Editing a nanobody against a Nocardiaceae carrier domain

The surface covered by this nanobody was mostly helical, a nonpolar patch bordered by charged side chains and neighbouring loops. It belonged to a carrier domain-containing protein from Nocardiaceae. All structures and binding effects described here were computed, and none was measured.

Target sequence: MVRSSLERAGRLPVDPWALADDDNLFDAGLSSHASVAVLVDLEESAQVEFPDHLLRRSTFSTIATIRDALDHVAALVPASDELAKGVAR

Starting nanobody: EVQLVESGGGLVQPGGSLTLSCAASGFSIGDALMAWYRQAPGKKRELVAYIESEDYIKYMKSVKGRFTISRDNAKNSVYLQMNSLRAEDTAVYYCAAIIEETFPRYWGQGTLVTVSS

Backbone model:
């Protein structure tokens, strides 16, 4: 999932499937613009909404940190937790 | 201060068309990924479309070919043209902005679209 999203939206100069889980993505060419596109692509693909505290540059440092963020969000209740009401404060 | 103000929602018949607008202030939309989300009653908010530039546009599969996202940088506004509307398109539609230099994501208040069958 994470590597597929990087392939679709990451605009990396390298094959995301050749990266190790702990390779730094910004060093590999992930731009700030592309990290935002990857965020939105991941949310669509996984059908989740990242909470604000995970919307950080450090979340996109590696494939592992992105996967950990997705796993954290997936561990929340399936629907209608803090995000279901659209409380965007 | 970042603000997003949606307009253009309303009641429309199946097969009809509607144009949503999102006026942004406090930042330039050219510096952001702009998106439309929607939330139907009892469902999670879901991505509808996003635009980063004219070369980087994405649509969810169920709306591709029916909806068009666009922007007008001079008016600092983003639009969602919705054609061939269906009952399942009924939702509150939200404009969202993710500014490259700032996480978190900013949301508008939402505009209701009702497609009556």
């Amino acid at each position: 999932m994470v590597r597929s999203s990087l392939e679709r939206a990451g605009r990396l100069p390298v094959d995301p499937w050749a990266l190790a889980d702990d390779d730094n993505l910004f060093d590999a060419g992930l731009s700030s613009h592309a990290s935002v596109a990857v965020l939105v692509d991941l949310e669509e693909s996984a059908q989740v909404e990242f909470p604000d505290h995970l919307l950080r540059r450090s979340t996109f440092s590696t494939i592992a940190t992105i996967r950990d963020a997705l796993d954290h969000v997936a561990a929340l209740v399936p629907a209608s937790d803090e995000l279901a009401k659209g409380v965007a404060r | 201060e970042v603000q997003l103000v949606e307009s253009g929602g309303g009641l429309v018949q199946p097969g009809g068309s509607l144009t949503l607008s999102c006026a942004a202030s406090g930042f330039s939309i050219g510096d952001a990924l702009m998106a439309w989300y929607r939330q139907a009653p009892g469902k999670k908010r879901e991505l509808v479309a996003y635009i980063e530039s004219e070369d980087y546009i994405k649509y969810m599969k169920s709306v591709k070919g029916r909806f068009t996202i666009s922007r007008d940088n001079a008016k600092n506004s983003v639009y969602l043209q919705m054609n061939s509307l269906r009952a399942e398109d009924t939702a509150v539609y939200y404009c969202a902005a993710i500014i490259e230099e700032t996480f978190p994501r900013y949301w508008g208040q939402g505009t209701l679209v009702t497609v009556s069958s």

Residues are numbered sequentially along each chain, not by an antibody scheme. At the start, binder Leu33, Leu47 and Tyr50 lay against the target helix bearing Val36 and Val40. The binder's CDR2 loop faced target Arg11 and His33, and its CDR3 loop reached target Leu55 and Phe60. Each variant was made from, and compared with, the current lead, meaning the best design so far.

1. Glu54Val replaced a CDR2 glutamate that had no steady contact with the target. Predicted affinity rose, and the variant became the current lead. The valine packed against target His33, probably giving the ring a compact nonpolar surface that the flexible, charged glutamate had not supplied.

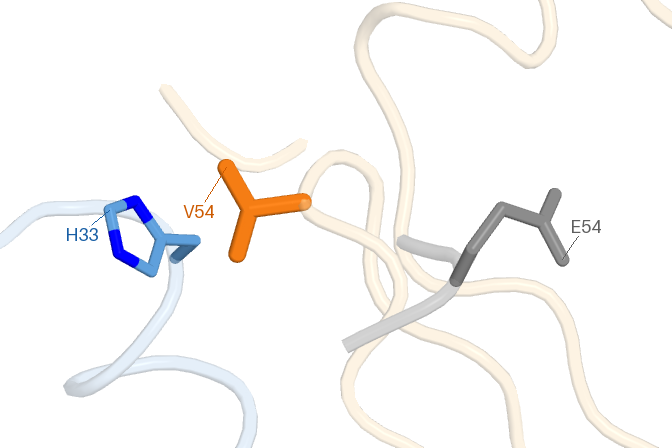
Glu54Val beside target His33, with the old binder laid onto the new pose, the old side chain gray, the new one orange and the target residue blue. The close-ups each come from a single predicted structure, whose polar contacts are dashed; only those that persist from model to model count as bonds in the text.

2. Tyr56Asn + Pro104Ala changed a CDR2 tyrosine that rested on target Arg11 and a CDR3 proline with no lasting target contact. Computed binding went up sharply, and both edits were carried forward. Asn56 only grazed Arg11, and Ala104 found no partner, so the contacts did not explain the gain. Neither edit could be credited alone.

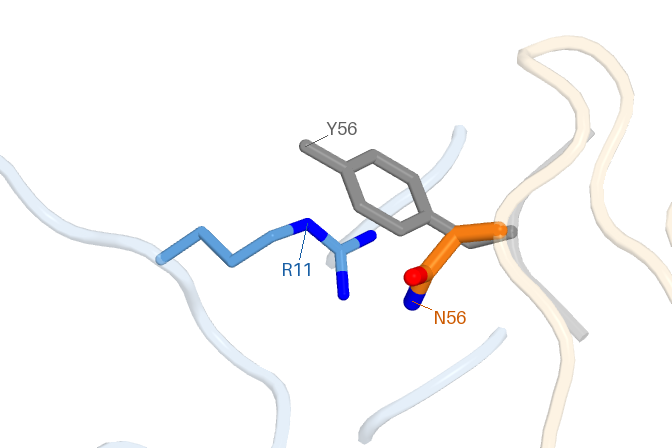
Tyr56Asn beside target Arg11.

3. Gly30Ser added a small polar side chain at a CDR1 position that did not engage the target. Predicted binding was essentially unchanged, and the current lead stayed. Serine made no steady contact either, suggesting that this position lay outside the working interface.

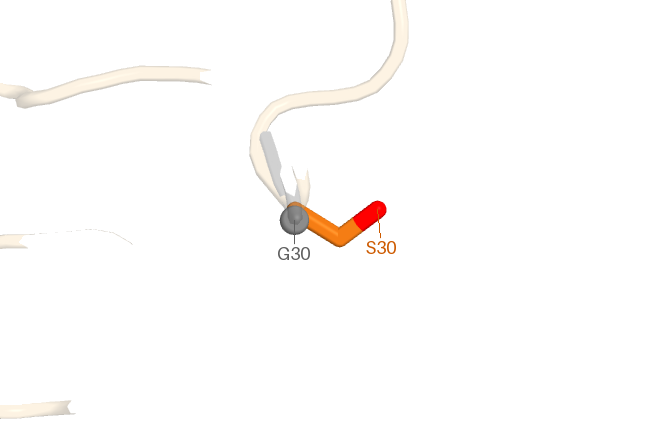
Gly30Ser, with no target residue near enough to draw.

4. Ile98Pro altered a CDR3 residue that lay against target Val36 and Leu39. Predicted affinity fell steeply, and the edit was dropped. The variant could not be placed reliably on the target. Proline lacks isoleucine's reach and has no backbone amide hydrogen, so it may have disturbed both the packing and the base of the loop.

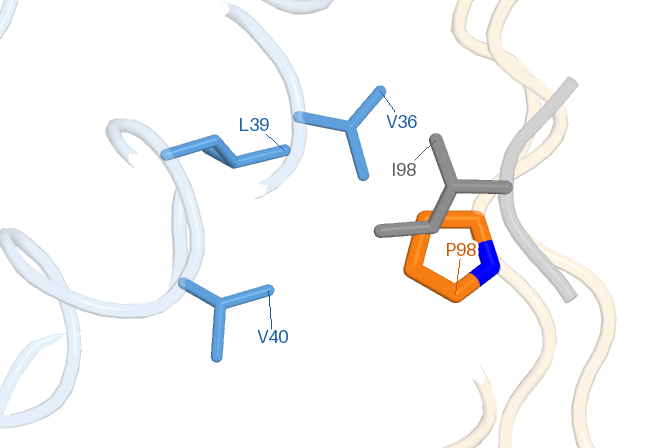
Ile98Pro with target Val36, Leu39 and Val40.

5. Phe103Tyr added a hydroxyl to the CDR3 ring nestled among target Ser35, Val36, Leu39, Leu55, Arg56, Arg57 and Phe60. Computed binding held about level, so phenylalanine was retained. Tyrosine preserved most of the packing and hydrogen-bonded to Ser35, but lost Leu39. The new bond may have just offset that loss and the cost of burying a polar group.

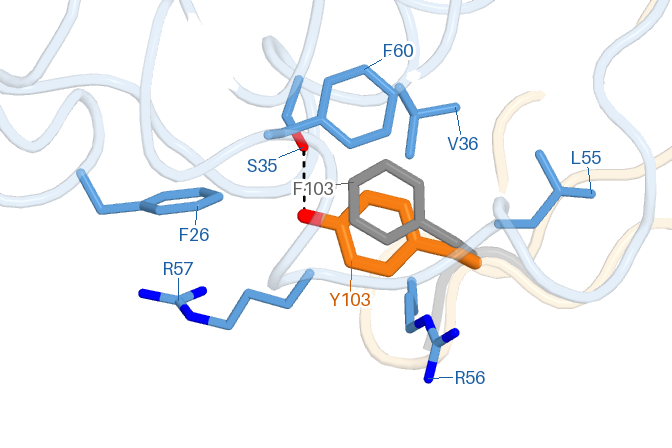
Phe103Tyr among target Phe26, Ser35, Val36, Leu55, Arg56, Arg57 and Phe60.

6. Phe103Asn put a short amide in place of the same ring, which spanned the pocket from target Val36 to Phe60. Predicted binding was reduced, and the variant was set aside. Asparagine reached only target Leu55 and Arg56, while binder Ile98 lost target Leu39. A small polar group probably left the pocket underfilled.

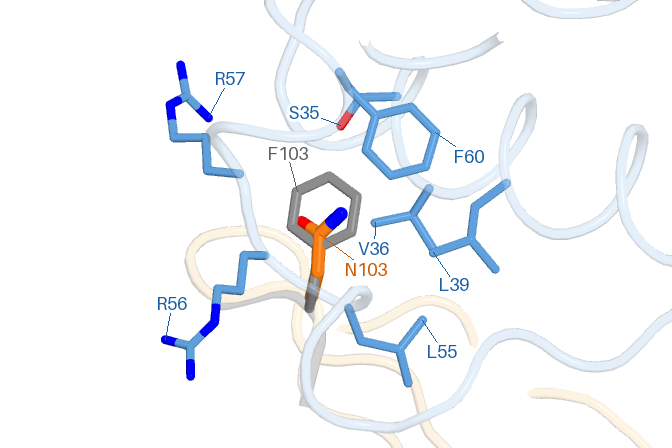
Phe103Asn among target Ser35, Val36, Leu39, Leu55, Arg56, Arg57 and Phe60.

7. Asn56Asp introduced a negative charge where the binder's asparagine brushed target Arg11. The edit was predicted to diminish binding and was not kept. Aspartate packed against Arg11 and formed a salt bridge with it, while binder Phe103 lost target Leu39. Charged groups must shed water to pair, and this bridge may not have repaid that cost.

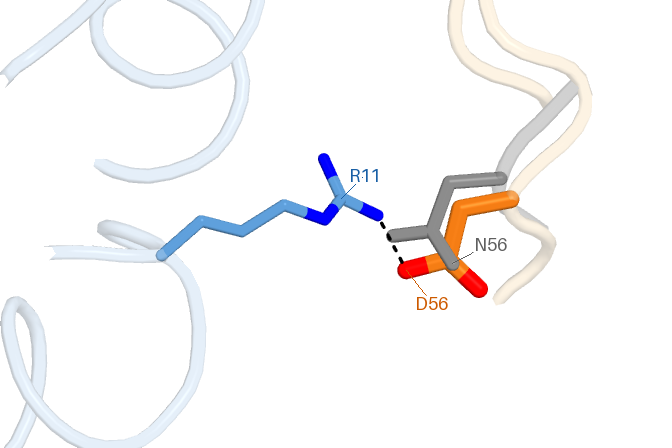
Asn56Asp beside target Arg11.

8. Ser53Gly removed a CDR2 side chain in light contact with target His33. Computed binding went down, so serine stayed. Glycine made no steady contact. Binder Glu52 and Glu100 gained hydrogen bonds to His33, but binder Val54 lost its packing there and Phe103 lost target Leu39. A more flexible loop may have traded useful nonpolar contacts for less valuable polar ones.

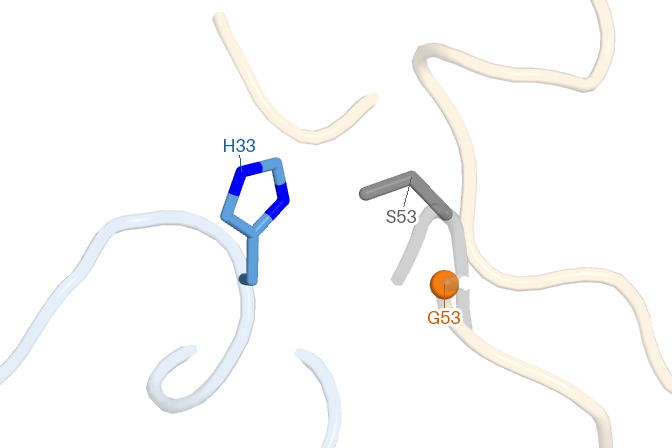
Ser53Gly beside target His33.

9. Phe103Leu + Arg105Tyr changed both the pocket-filling ring and a CDR3 arginine. That arginine formed a salt bridge with target Glu43, hydrogen-bonded to the backbone of target Phe50 and leaned on target Leu55. Predicted binding was greatly reduced, and the pair was discarded. No dependable pose emerged. Lost aromatic packing and lost charge pairing were both plausible causes, but this variant could not separate them.

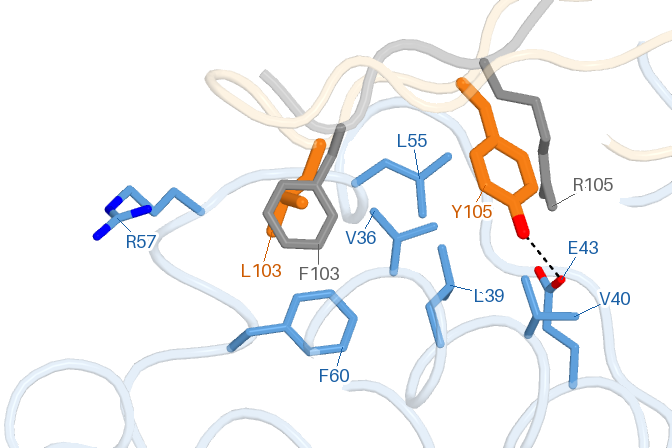
Phe103Leu + Arg105Tyr with target Val36, Leu39, Val40, Glu43, Leu55, Arg57 and Phe60.

10. Glu52Asp + Val54Leu shortened the CDR2 acid paired with target Arg11 and enlarged the residue resting on target His33. Predicted affinity fell, leaving the current lead in place. Leu54 still packed against His33, but Asp52 only skimmed that ring and made no salt bridge, and binder Phe103 lost target Leu39. The acid's shorter reach was a likely cause, though leucine may have contributed.

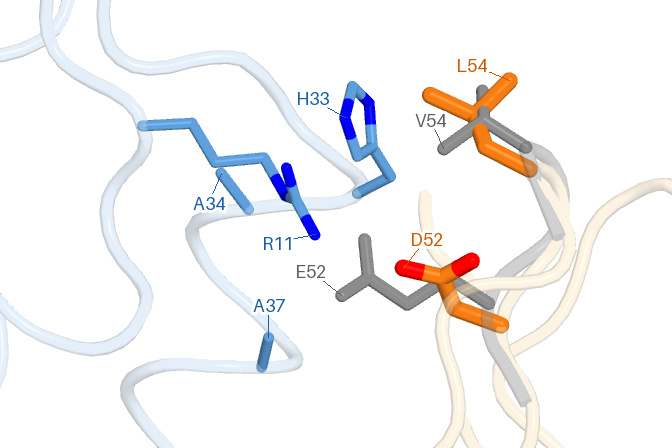
Glu52Asp + Val54Leu with target Arg11, His33, Ala34 and Ala37.

11. Leu33Met exchanged the CDR1 leucine covering target Val36, Ala37 and Val40 for an unbranched side chain. Predicted binding was improved, making this variant the current lead. Methionine touched the same residues, and binder Ile98 lost target Leu39, so the contacts alone did not account for the result. The more flexible side chain perhaps fitted the helix surface more closely.

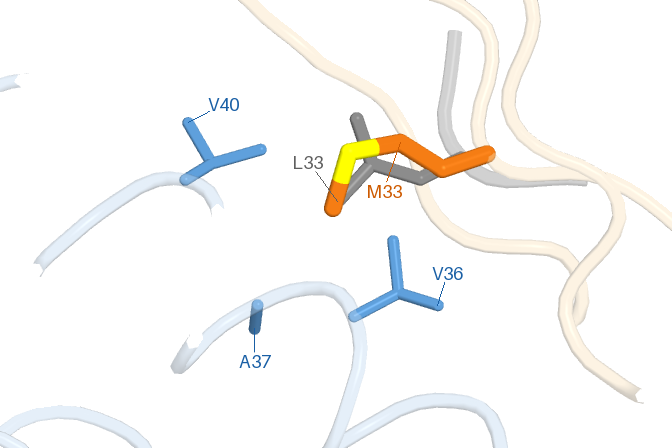
Leu33Met against target Val36, Ala37 and Val40.

12. Thr102Tyr placed a large ring where a CDR3 threonine lightly touched target Leu55, Arg56 and Arg57. Computed binding went down sharply, and threonine was kept. Tyrosine retained only a glancing contact with Leu55. So little lost contact hardly explained the drop, though the ring may have disfavoured the loop shape that positioned binder Phe103.

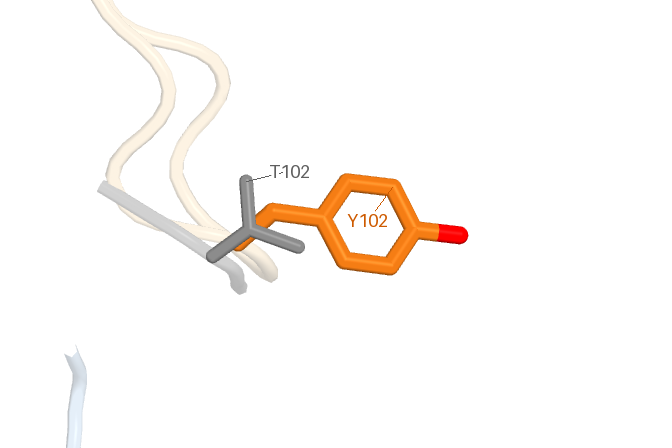
Thr102Tyr, with no target residue near enough to draw.

13. Arg105Phe replaced the binder arginine that engaged target Glu43, Leu55 and the Phe50 backbone. Predicted affinity fell a long way, and the edit was rejected. The variant's position on the target was uncertain. A phenyl ring can supply neither a positive charge nor a conventional hydrogen bond, and the similar result for the variant containing Tyr105 was consistent with a need for arginine's chemistry.

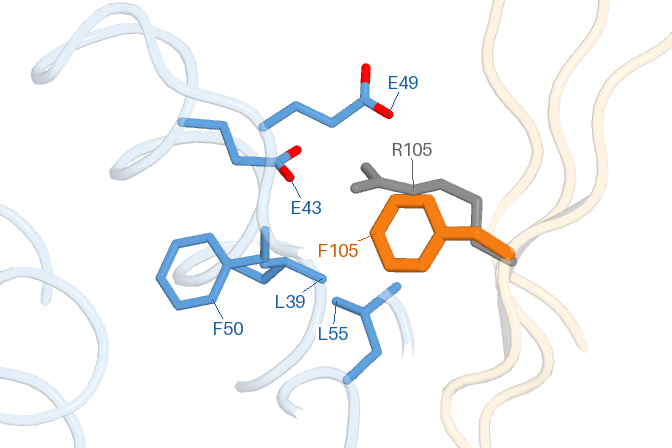
Arg105Phe laid onto the earlier design's pose, with target Leu39, Glu43, Glu49, Phe50 and Leu55.

14. Val54Ser swapped the valine lying on target His33 for a smaller, polar residue. This was predicted to diminish binding, so valine remained. Serine still contacted His33, and binder Ile98 regained target Leu39. The nature of the contact apparently mattered, with valine's methyl groups suiting the ring better than a hydroxyl.

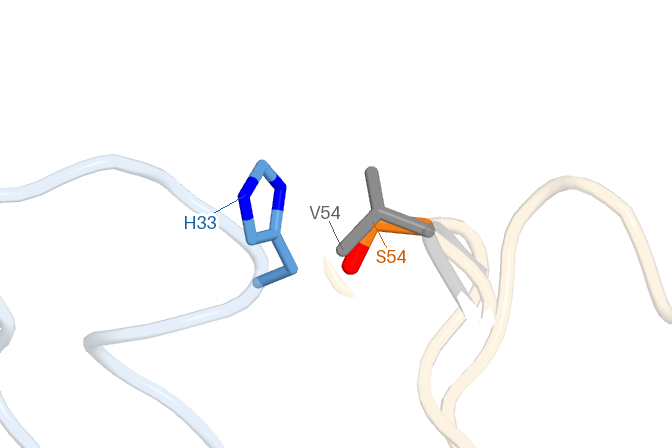
Val54Ser beside target His33.

15. Ile98Glu put an acid in place of the isoleucine, which in the current lead rested on target Val36. Predicted binding was strongly reduced, and the edit was dropped. Glutamate touched target Val36 and Leu39, but binder Phe103 lost Leu39 and binder Arg105 lost its bond to the target Phe50 backbone. Burying a charge against nonpolar residues was probably costly and seemed to unsettle the rest of CDR3.

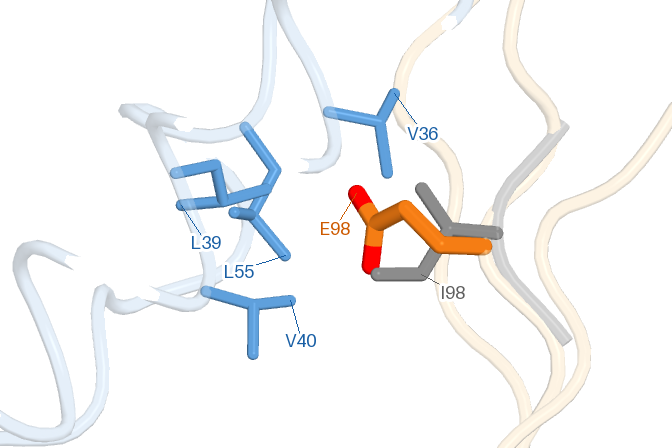
Ile98Glu with target Val36, Leu39, Val40 and Leu55.

16. Glu52Asp + Val54Gly trimmed CDR2 residues that both lay against target His33, the glutamate also pairing with target Arg11. Computed binding went down, and neither edit was kept. Asp52 packed against His33 without the salt bridge, and Gly54 had no stable contact. Either loss could have been responsible, since Glu52Asp was not tested alone.

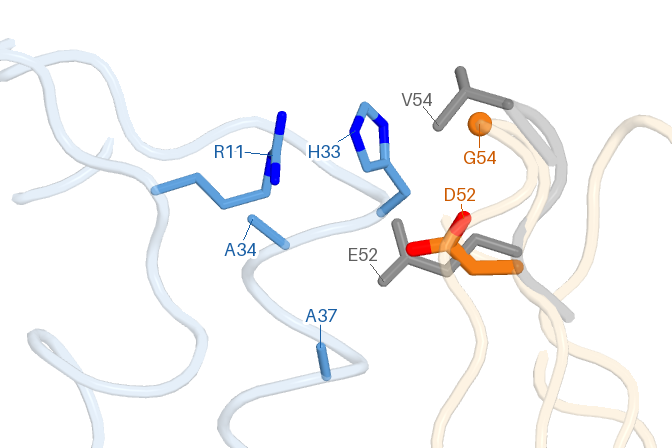
Glu52Asp + Val54Gly with target Arg11, His33, Ala34 and Ala37.

17. Glu52Trp substituted a bulky aromatic for the glutamate that bridged to target Arg11 and touched target His33. Predicted affinity fell markedly, and the current lead stood. Tryptophan hydrogen-bonded to His33 and packed against it and target Val36, but the salt bridge was gone. Binder Met33, Glu100 and Glu101 also lost contacts with target Ala37, Val36 and Ser32, respectively, suggesting that the ring crowded its neighbours.

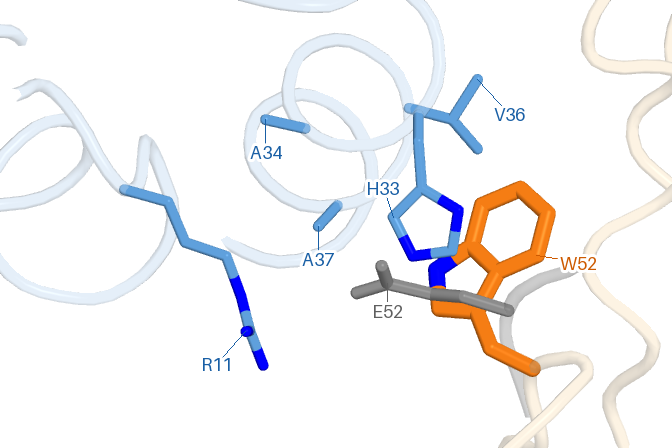
Glu52Trp with target Arg11, His33, Ala34, Val36 and Ala37.

18. Phe103Gly removed the ring from the pocket lined by target Val36, Leu39, Leu55, Phe60 and their neighbours. The edit was predicted to diminish binding severely and was not adopted. Only a faint contact with Leu55 remained. Emptying the pocket was the likely cause, perhaps compounded by a looser backbone.

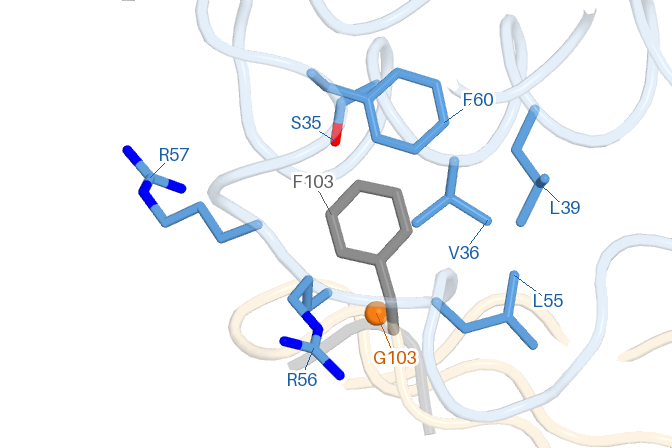
Phe103Gly among target Ser35, Val36, Leu39, Leu55, Arg56, Arg57 and Phe60.

The best design overall was variant 11, carrying Leu33Met + Glu54Val + Tyr56Asn + Pro104Ala. Its predicted binding was greatly improved over the start, and its interface was modelled with confidence.

Final nanobody: EVQLVESGGGLVQPGGSLTLSCAASGFSIGDAMMAWYRQAPGKKRELVAYIESVDNIKYMKSVKGRFTISRDNAKNSVYLQMNSLRAEDTAVYYCAAIIEETFARYWGQGTLVTVSS

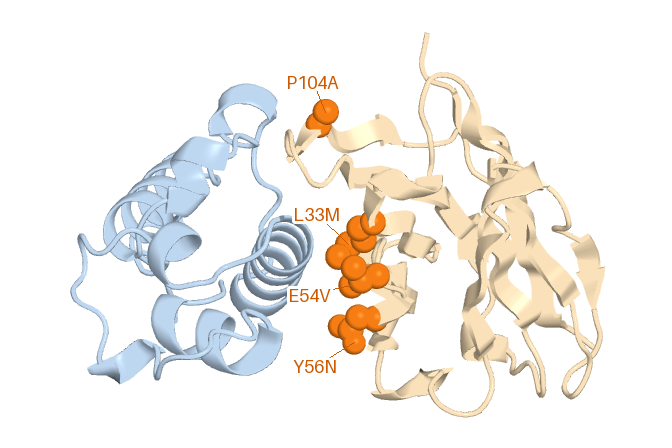
The final complex, with the target pale blue, the binder pale orange and side chains that differ from the start shown as orange spheres.

Against this target, the predictions favored a nonpolar centre. They called for an aromatic ring, phenylalanine or tyrosine, at binder position 103, together with isoleucine at 98, methionine at 33 over target Val36, Ala37 and Val40, and valine at 54 against target His33. At the edges they favored long charged side chains, with binder Glu52 reaching target Arg11 and binder Arg105 reaching target Glu43. Binder Arg45 and Lys58 also paired with target Glu49 and Asp41, though neither was varied. Binder Asn56 and Ala104 were favored as a pair.

In the binder, the predictions argued against shrinking Phe103, putting an acid or proline at 98, placing aromatic rings at 52, 102 or 105, and using glycine at 53 or aspartate at 56. They favored preserving the central packing and its flanking salt bridges over adding polar contacts at their expense.